# Fitting an antibody to a charged patch on a topoisomerase

A surface that mixes positive and negative charges is awkward to bind. Polar groups that give up water need new partners, and a side chain that attracts one residue may repel its neighbor. This site on a topoisomerase from Oscillospiraceae posed that problem for an antibody Fv.

Target sequence, possibly a single domain: MIDRRYNSGEQFVMYSKEEIEAARNTDMVRFLEQHEGFSFKSSDGWLICNEHDSLKINPDRYTWHWYSRNLFGKGAIDWLCKVNGYGFKDAVARLIMRGGEGI

Starting antibody: VH: QVQLVQSGAEVKKPGASVKVSCKASGYTFTDYLMHWVRQAPGQGLEWIGYISPKRGNAYYNQKFKNRVTMTRDTSTSTAYMELSRLRSEDTAVYYCARGGYKGGIYDFVLDIWGQGTTLTVSS VL: DIQMTQSPSSLSASVGDRVTITCKASQSVTSIGVSYLNWYQQKPGKAPKLLIYAASDLESGVPSRFSGSGSGTDFTLTISPVQAEDFATYYCQQDLQDHITFGAGTKLELK

Modelled complex:
Amino acid sequence: MIDRRYNSGEQFVMYSKEEIEAARNTDMVRFLEQHEGFSFKSSDGWLICNEHDSLKINPDRYTWHWYSRNLFGKGAIDWLCKVNGYGFKDAVARLIMRGGEGI
Amino acid sequence: QVQLVQSGAEVKKPGASVKVSCKASGYTFTDYLMHWVRQAPGQGLEWIGYISPKRGNAYYNQKFKNRVTMTRDTSTSTAYMELSRLRSEDTAVYYCARGGYKGGIYDFVLDIWGQGTTLTVSS
Amino acid sequence: DIQMTQSPSSLSASVGDRVTITCKASQSVTSIGVSYLNWYQQKPGKAPKLLIYAASDLESGVPSRFSGSGSGTDFTLTISPVQAEDFATYYCQQDLQDHITFGAGTKLELK
Repeated sequence: MIDRRYNSGEQFVMYSKEEIEAARNTDMVRFLEQHEGFSFKSSDGWLICNEHDSLKINPDRYTWHWYSRNLFGKGAIDWLCKVNGYGFKDAVARLIMRGGEGI
Repeated sequence: QVQLVQSGAEVKKPGASVKVSCKASGYTFTDYLMHWVRQAPGQGLEWIGYISPKRGNAYYNQKFKNRVTMTRDTSTSTAYMELSRLRSEDTAVYYCARGGYKGGIYDFVLDIWGQGTTLTVSS
Repeated sequence: DIQMTQSPSSLSASVGDRVTITCKASQSVTSIGVSYLNWYQQKPGKAPKLLIYAASDLESGVPSRFSGSGSGTDFTLTISPVQAEDFATYYCQQDLQDHITFGAGTKLELK
């Protein structure tokens, strides 16, 4: 399917570097609790998702590994794009629109 | 001034242990990560691991996992790295370096480095 | 682990030259709009100094004659014009995964 994208207000939505950086620094655990309904327990220095025991979060970084799906990412933009299928601009929009709180 | 000041040079025999210190000043020690990196003579840089001063958790390069221990003392703003069962190939300069100052996804961007601690392991 | 291959291993230049140093990753270090590739300068007897992070972002206090570019697996550090204080060894470093790897270094020498 050829979609022209020329109705493309979305192509001209520009987020500042500061807005993108804020979205990237969204609190990862809080985000996953709210967005996915996940809960976590601490084990051997990692946070392990109770709902998916192969999903691990580094509590000192924003990195996450979902071993059973062979996925890895840094921060919530990566999650929205790699797990939920968002495009980059939609992922930023989702994180900015959810939070004057910095999500 | 932001700086990391490391303990002095060490000479050790094979089989011994060494503990290197890294004292931070000029910033809030518990806000950022502390990495350790070594450099053998004439060689490149090798990452050993990092510690979170806030939580005390350490994360190690698998190569060193059974021989390295990283700790810290938040009251003195000092990070420590102990390497055990030393071998001659552990001869290197050991650096501490701050990570995460550029933001949460930049934990491994190392913006401030200590002066280095030379370790010599010889019979 | 992601292996980082730098080239050349050494090169000579005169003050005023344009120099390009390459870094190639064994797999992509770019994820969702960020290239997790950093550049450091090291002079003999000294600790490394951060020059560039995220492939192209210049560290505070680093002169604009240093620039970085690239994405995916292929990255370059450019120094133009080279100055006397730039003769040093340059290292690239990936930080995409939980595990840092460095390139072997490129030594820039005065011709």

Nothing here was measured in an experiment: both structures and outcomes are computational predictions. The prefixes H: and L: mark the antibody's heavy and light chains, each numbered sequentially, and target residues have no prefix. Each variant was made from, and compared with, the best design so far, called the template.

## The light-chain loops and H:Asp107

L:p.Asp98Tyr replaced a CDR-L3 aspartate that formed a salt bridge with Arg61 and a hydrogen bond with His65. The variant was inferior by the score. Tyrosine lay against Trp46 and Asn58 instead, and several heavy-chain contacts shifted. The new packing probably did not repay the loss of two polar interactions.

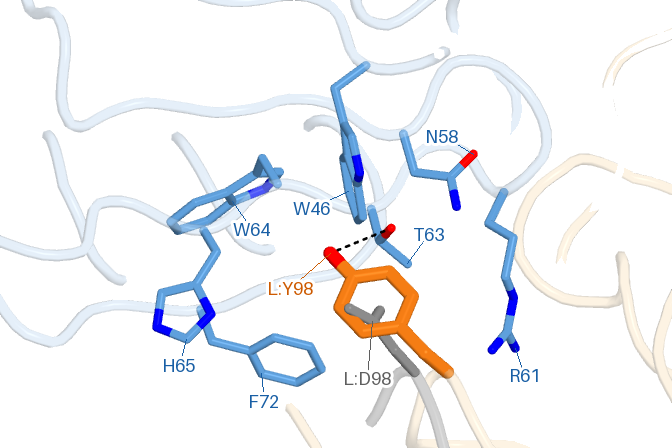
L:p.Asp98Tyr near Trp46, Asn58, Arg61 and His65, with the old side chain gray, the new one orange and target residues blue. Each close-up shows one of several predicted models, with close polar atoms joined by dashes; only those that persist from model to model count as bonds in the text.

In L:p.Ser31Asp/L:p.Leu96Tyr, the original serine hydrogen-bonded to Asp78 and Lys82, while the leucine rested on Phe72. The score was essentially unchanged. L:Asp31 made a salt bridge with Lys82 but sat close to the like charge of Asp78, and L:Tyr96 still met Phe72. Attraction and repulsion may have cancelled.

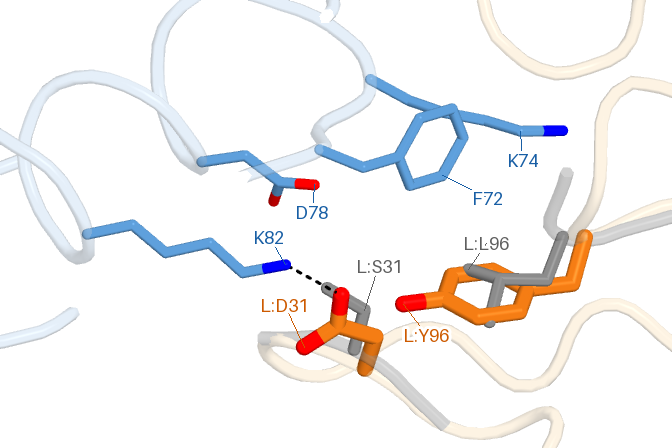
L:p.Ser31Asp/L:p.Leu96Tyr with Phe72, Lys74, Asp78 and Lys82.

H:p.Asp107Glu/L:p.Ser31His changed the same serine along with a CDR-H3 aspartate that paired with Arg61. This variant was far inferior by the score. It could not be placed reliably on the target, leaving no contacts to interpret. Either larger side chain might have disturbed a close polar fit.

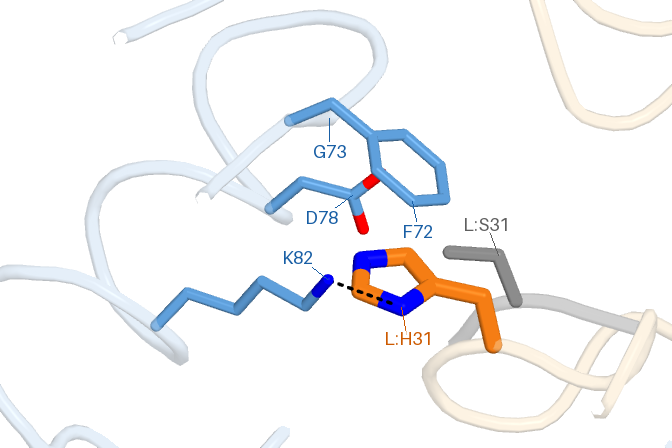
L:p.Ser31His beside Phe72, Asp78 and Lys82.

L:p.Asp57Glu lengthened the CDR-L2 acid that formed a salt bridge with Lys17. It scored about level with the template. Glutamate kept the bridge, suggesting that the flexible lysine could accommodate an extra methylene group.

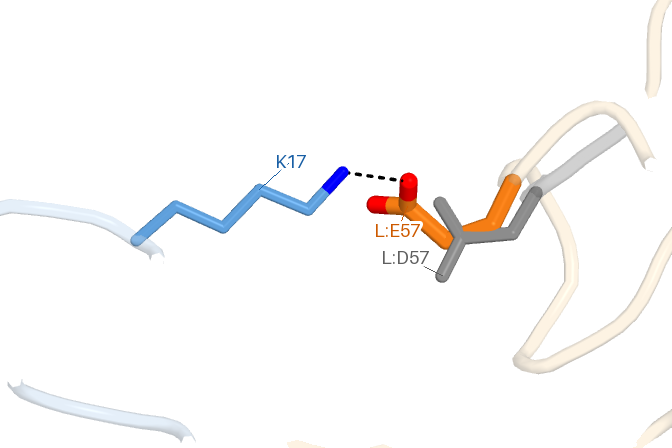
L:p.Asp57Glu opposite Lys17.

## Around Asn58, Asp60 and Arg61

H:p.Tyr59Trp enlarged a CDR-H2 residue that lay against Asn58 and Asp60, hydrogen-bonding to Asp60 and the Gly45 backbone. The score hardly moved. Tryptophan gave up those bonds and leaned on Trp46 and Asn58, while H:Asn57 picked up a bond to Asp60. These gains may have offset the losses.

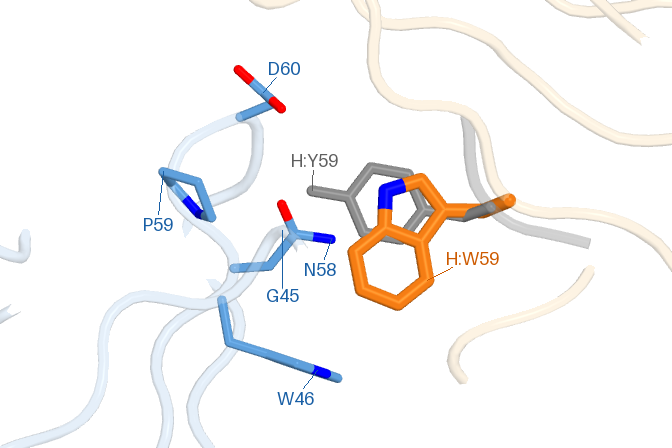
H:p.Tyr59Trp among Gly45, Trp46, Asn58 and Asp60.

H:p.Tyr50Lys exchanged a tyrosine that hydrogen-bonded to Asn58 and pressed against Arg61. By the score, the result was far inferior. No dependable pose emerged, but losing the ring and putting a positive charge near Arg61 were both plausible costs.

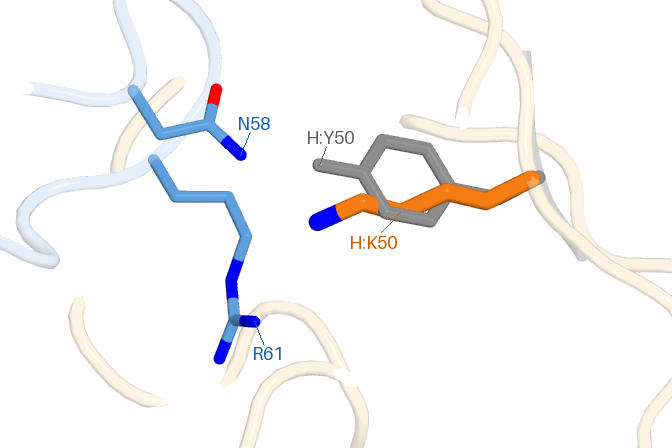
H:p.Tyr50Lys overlaid on the template's pose, with Asn58 and Arg61.

L:p.Gln97Ile altered a CDR-L3 glutamine that only grazed Arg61 and Phe72. Variant and template were comparable by the score. Isoleucine merely brushed Phe72, so neither side chain appeared to contribute much.

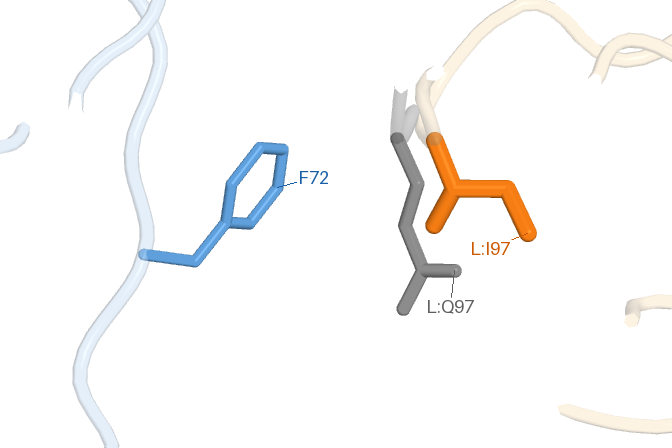
L:p.Gln97Ile next to Phe72.

H:p.Arg55His/L:p.Asp95Glu replaced an arginine that covered Pro59 and formed a salt bridge with Asp60, plus an aspartate whose backbone bonded to Lys74. The pair proved inferior by the score. Histidine still touched and hydrogen-bonded to Asp60, but the salt bridge and Pro59 contact disappeared, as did the bond from H:Tyr59 to Asp60. Glutamate kept the backbone bond and added a salt bridge to Lys74. The heavy-chain losses may have outweighed that gain, although neither replacement was tested alone.

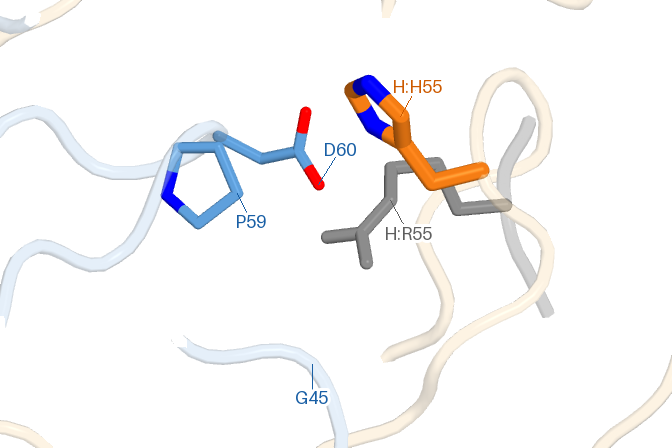
H:p.Arg55His with Gly45, Pro59 and Asp60.

H:p.Tyr50Arg returned to the tyrosine that contacted Asn58 and Arg61. It was inferior to the template by the score. Arginine formed a salt bridge with Asp60 instead, while H:Tyr59 lost both hydrogen bonds and H:Arg55 lost its packing against Asp60. Together with the lysine result, this suggested that the position suited a neutral aromatic better than a flexible cation.

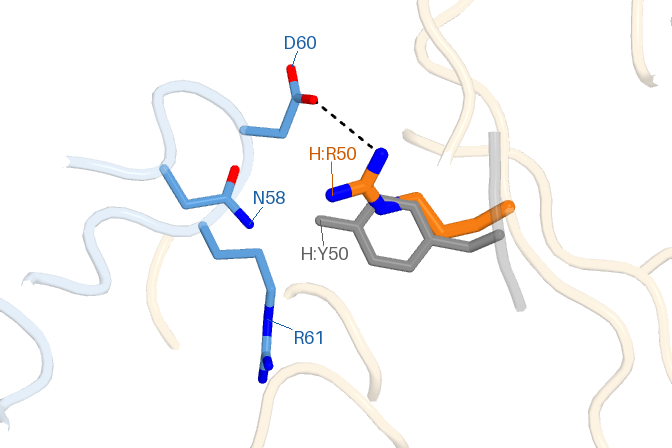
H:p.Tyr50Arg alongside Asn58, Asp60 and Arg61.

## CDR-H3 and its neighboring loops

H:p.Gly104Lys added a side chain where glycine's backbone hydrogen-bonded to Asn25. This made little difference to the score. The backbone bond survived and lysine reached Tyr62, a contact that apparently offered little net benefit.

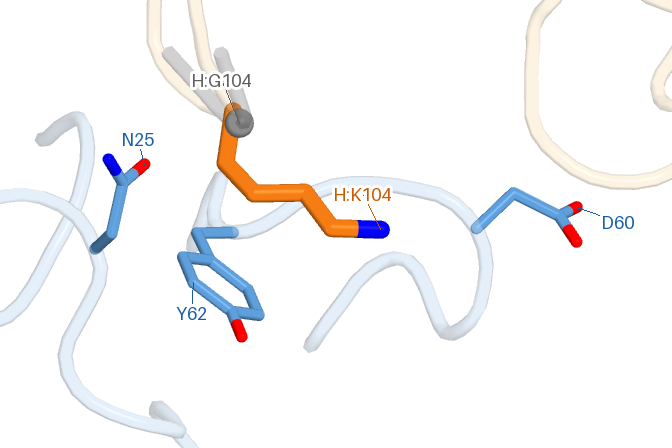
H:p.Gly104Lys near Asn25, Asp60 and Tyr62.

L:p.Ser31Gly removed the CDR-L1 hydroxyl that bonded to Asp78 and Lys82. The score stayed about the same, and the starting design remained the template. Glycine made no lasting contact, but the backbone of L:Gly33 gained a bond to Arg24. The serine's bonds therefore seemed dispensable, or at least replaceable.

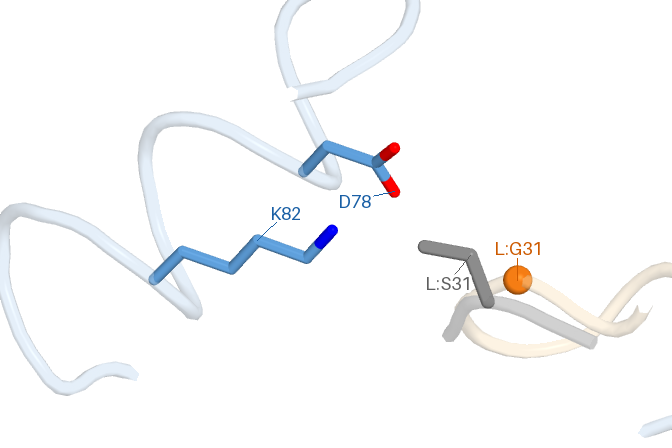
L:p.Ser31Gly facing Asp78 and Lys82.

H:p.Lys102Ala shortened a CDR-H3 lysine that had no consistent partner on the target. The variant was superior by the score and became the template. Alanine itself only skimmed Asp60, but the backbone of H:Gly103 now bonded to that of Asp60, H:Gly104 switched its backbone bond from Asn25 to Lys74, and H:Leu33 met Arg61. Hydrogen bonds from H:Tyr59 to Asp60 and L:Ser31 to Asp78 were lost. Removing a long, charged side chain may have let the loop settle more favorably.

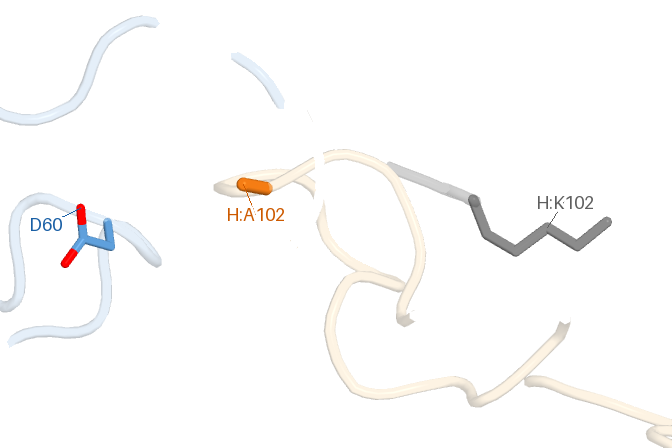
H:p.Lys102Ala near Asp60, with the lysine-bearing antibody overlaid on the variant's pose.

H:p.Asn57Tyr/H:p.Phe108Gly changed a CDR-H2 asparagine in faint contact with Gly45 and Asp60, and a CDR-H3 phenylalanine that lay against Arg61. By the score this combination was superior, and both replacements were carried forward. Tyrosine settled against Gly45, whereas H:Gly108 scarcely reached Arg61. Among other shifts, H:Arg55 gained a bond to the Gly45 backbone and L:Asp98 lost its salt bridge with Arg61. Better coverage of Gly45, more room in CDR-H3, or both could explain the result.

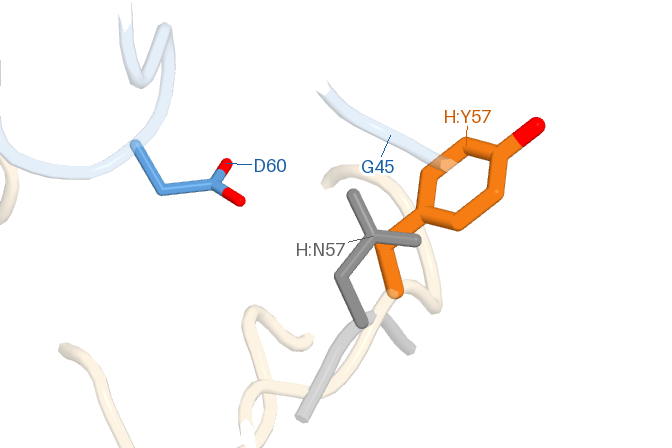
H:p.Asn57Tyr beside Gly45 and Asp60.

L:p.Val34Leu extended a CDR-L1 side chain that rested on Arg24. It came out superior by the score and joined the template. Leucine kept the same partner, and H:Tyr106 gained contact with Glu21. The longer side chain may have fitted the arginine's hydrocarbon stem better, though the contacts alone did not establish why it helped.

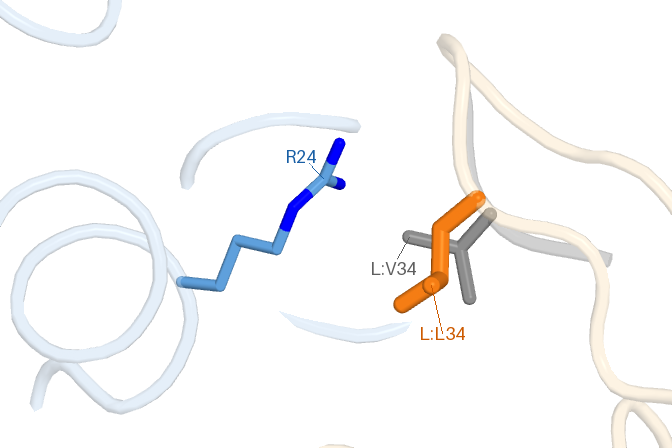
L:p.Val34Leu against Arg24.

H:p.Gly103Tyr/H:p.Asp107Asn replaced the glycine bonded to the Asp60 backbone and the aspartate that by then bridged both Arg61 and Lys74. The variant roughly tied with the template by the score and was not kept. Tyrosine lost the backbone bond and only glanced off Asn25, while asparagine hydrogen-bonded to Arg61 and the Asp60 backbone. Neutral bonds, along with new contacts from H:Ile105 and L:Asp95 to Lys74, may have compensated for the missing salt bridges.

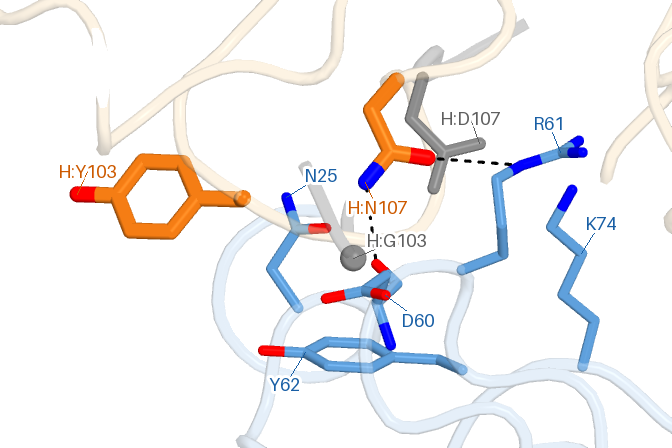
H:p.Gly103Tyr/H:p.Asp107Asn among Asn25, Asp60, Arg61 and Lys74.

## The whole interface

The best design carried H:p.Asn57Tyr/H:p.Lys102Ala/H:p.Phe108Gly/L:p.Val34Leu. It was far superior to the start by the score, and its interface was predicted with confidence.

Its sequence: VH: QVQLVQSGAEVKKPGASVKVSCKASGYTFTDYLMHWVRQAPGQGLEWIGYISPKRGYAYYNQKFKNRVTMTRDTSTSTAYMELSRLRSEDTAVYYCARGGYAGGIYDGVLDIWGQGTTLTVSS VL: DIQMTQSPSSLSASVGDRVTITCKASQSVTSIGLSYLNWYQQKPGKAPKLLIYAASDLESGVPSRFSGSGSGTDFTLTISPVQAEDFATYYCQQDLQDHITFGAGTKLELK

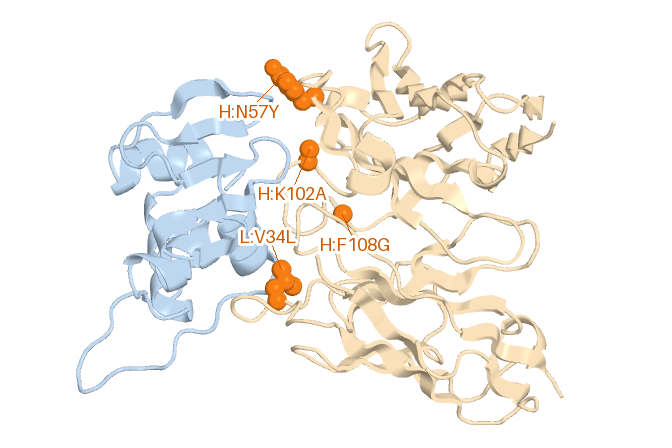
The final complex, with the target pale blue, the antibody pale orange and side chains that differ from the start as orange spheres.

The predictions favored a binder organized around the target's Asp60 and Arg61 loop. That meant a neutral aromatic at H:Tyr50 and a small acid at L:Asp98, which ended up hydrogen-bonded to Asn58, Thr63 and His65. A long cation at H:Arg55 and a short polar side chain at H:Asp107 also looked suitable, although that evidence came from paired replacements.

Around this center, the predictions favored a small residue at H:Ala102, a hydrophobic L:Leu34 against Arg24, and the combination of an aromatic H:Tyr57 with H:Gly108. L:Ile32 covered the helix bearing Asp78, Cys81 and Lys82, but was never varied. H:Tyr59, H:Gly104, L:Asp57 and L:Gln97 tolerated the alternatives tried.

The changes to avoid, by these predictions, were a cation in place of H:Tyr50, a bulky ring in place of L:Asp98, and the pairs H:p.Asp107Glu/L:p.Ser31His and H:p.Arg55His/L:p.Asp95Glu. Despite the site's many charges, introducing a charged side chain to make a new salt bridge brought no gain in these variants. Improvements in predicted binding seemed to come instead from packing and loop fit.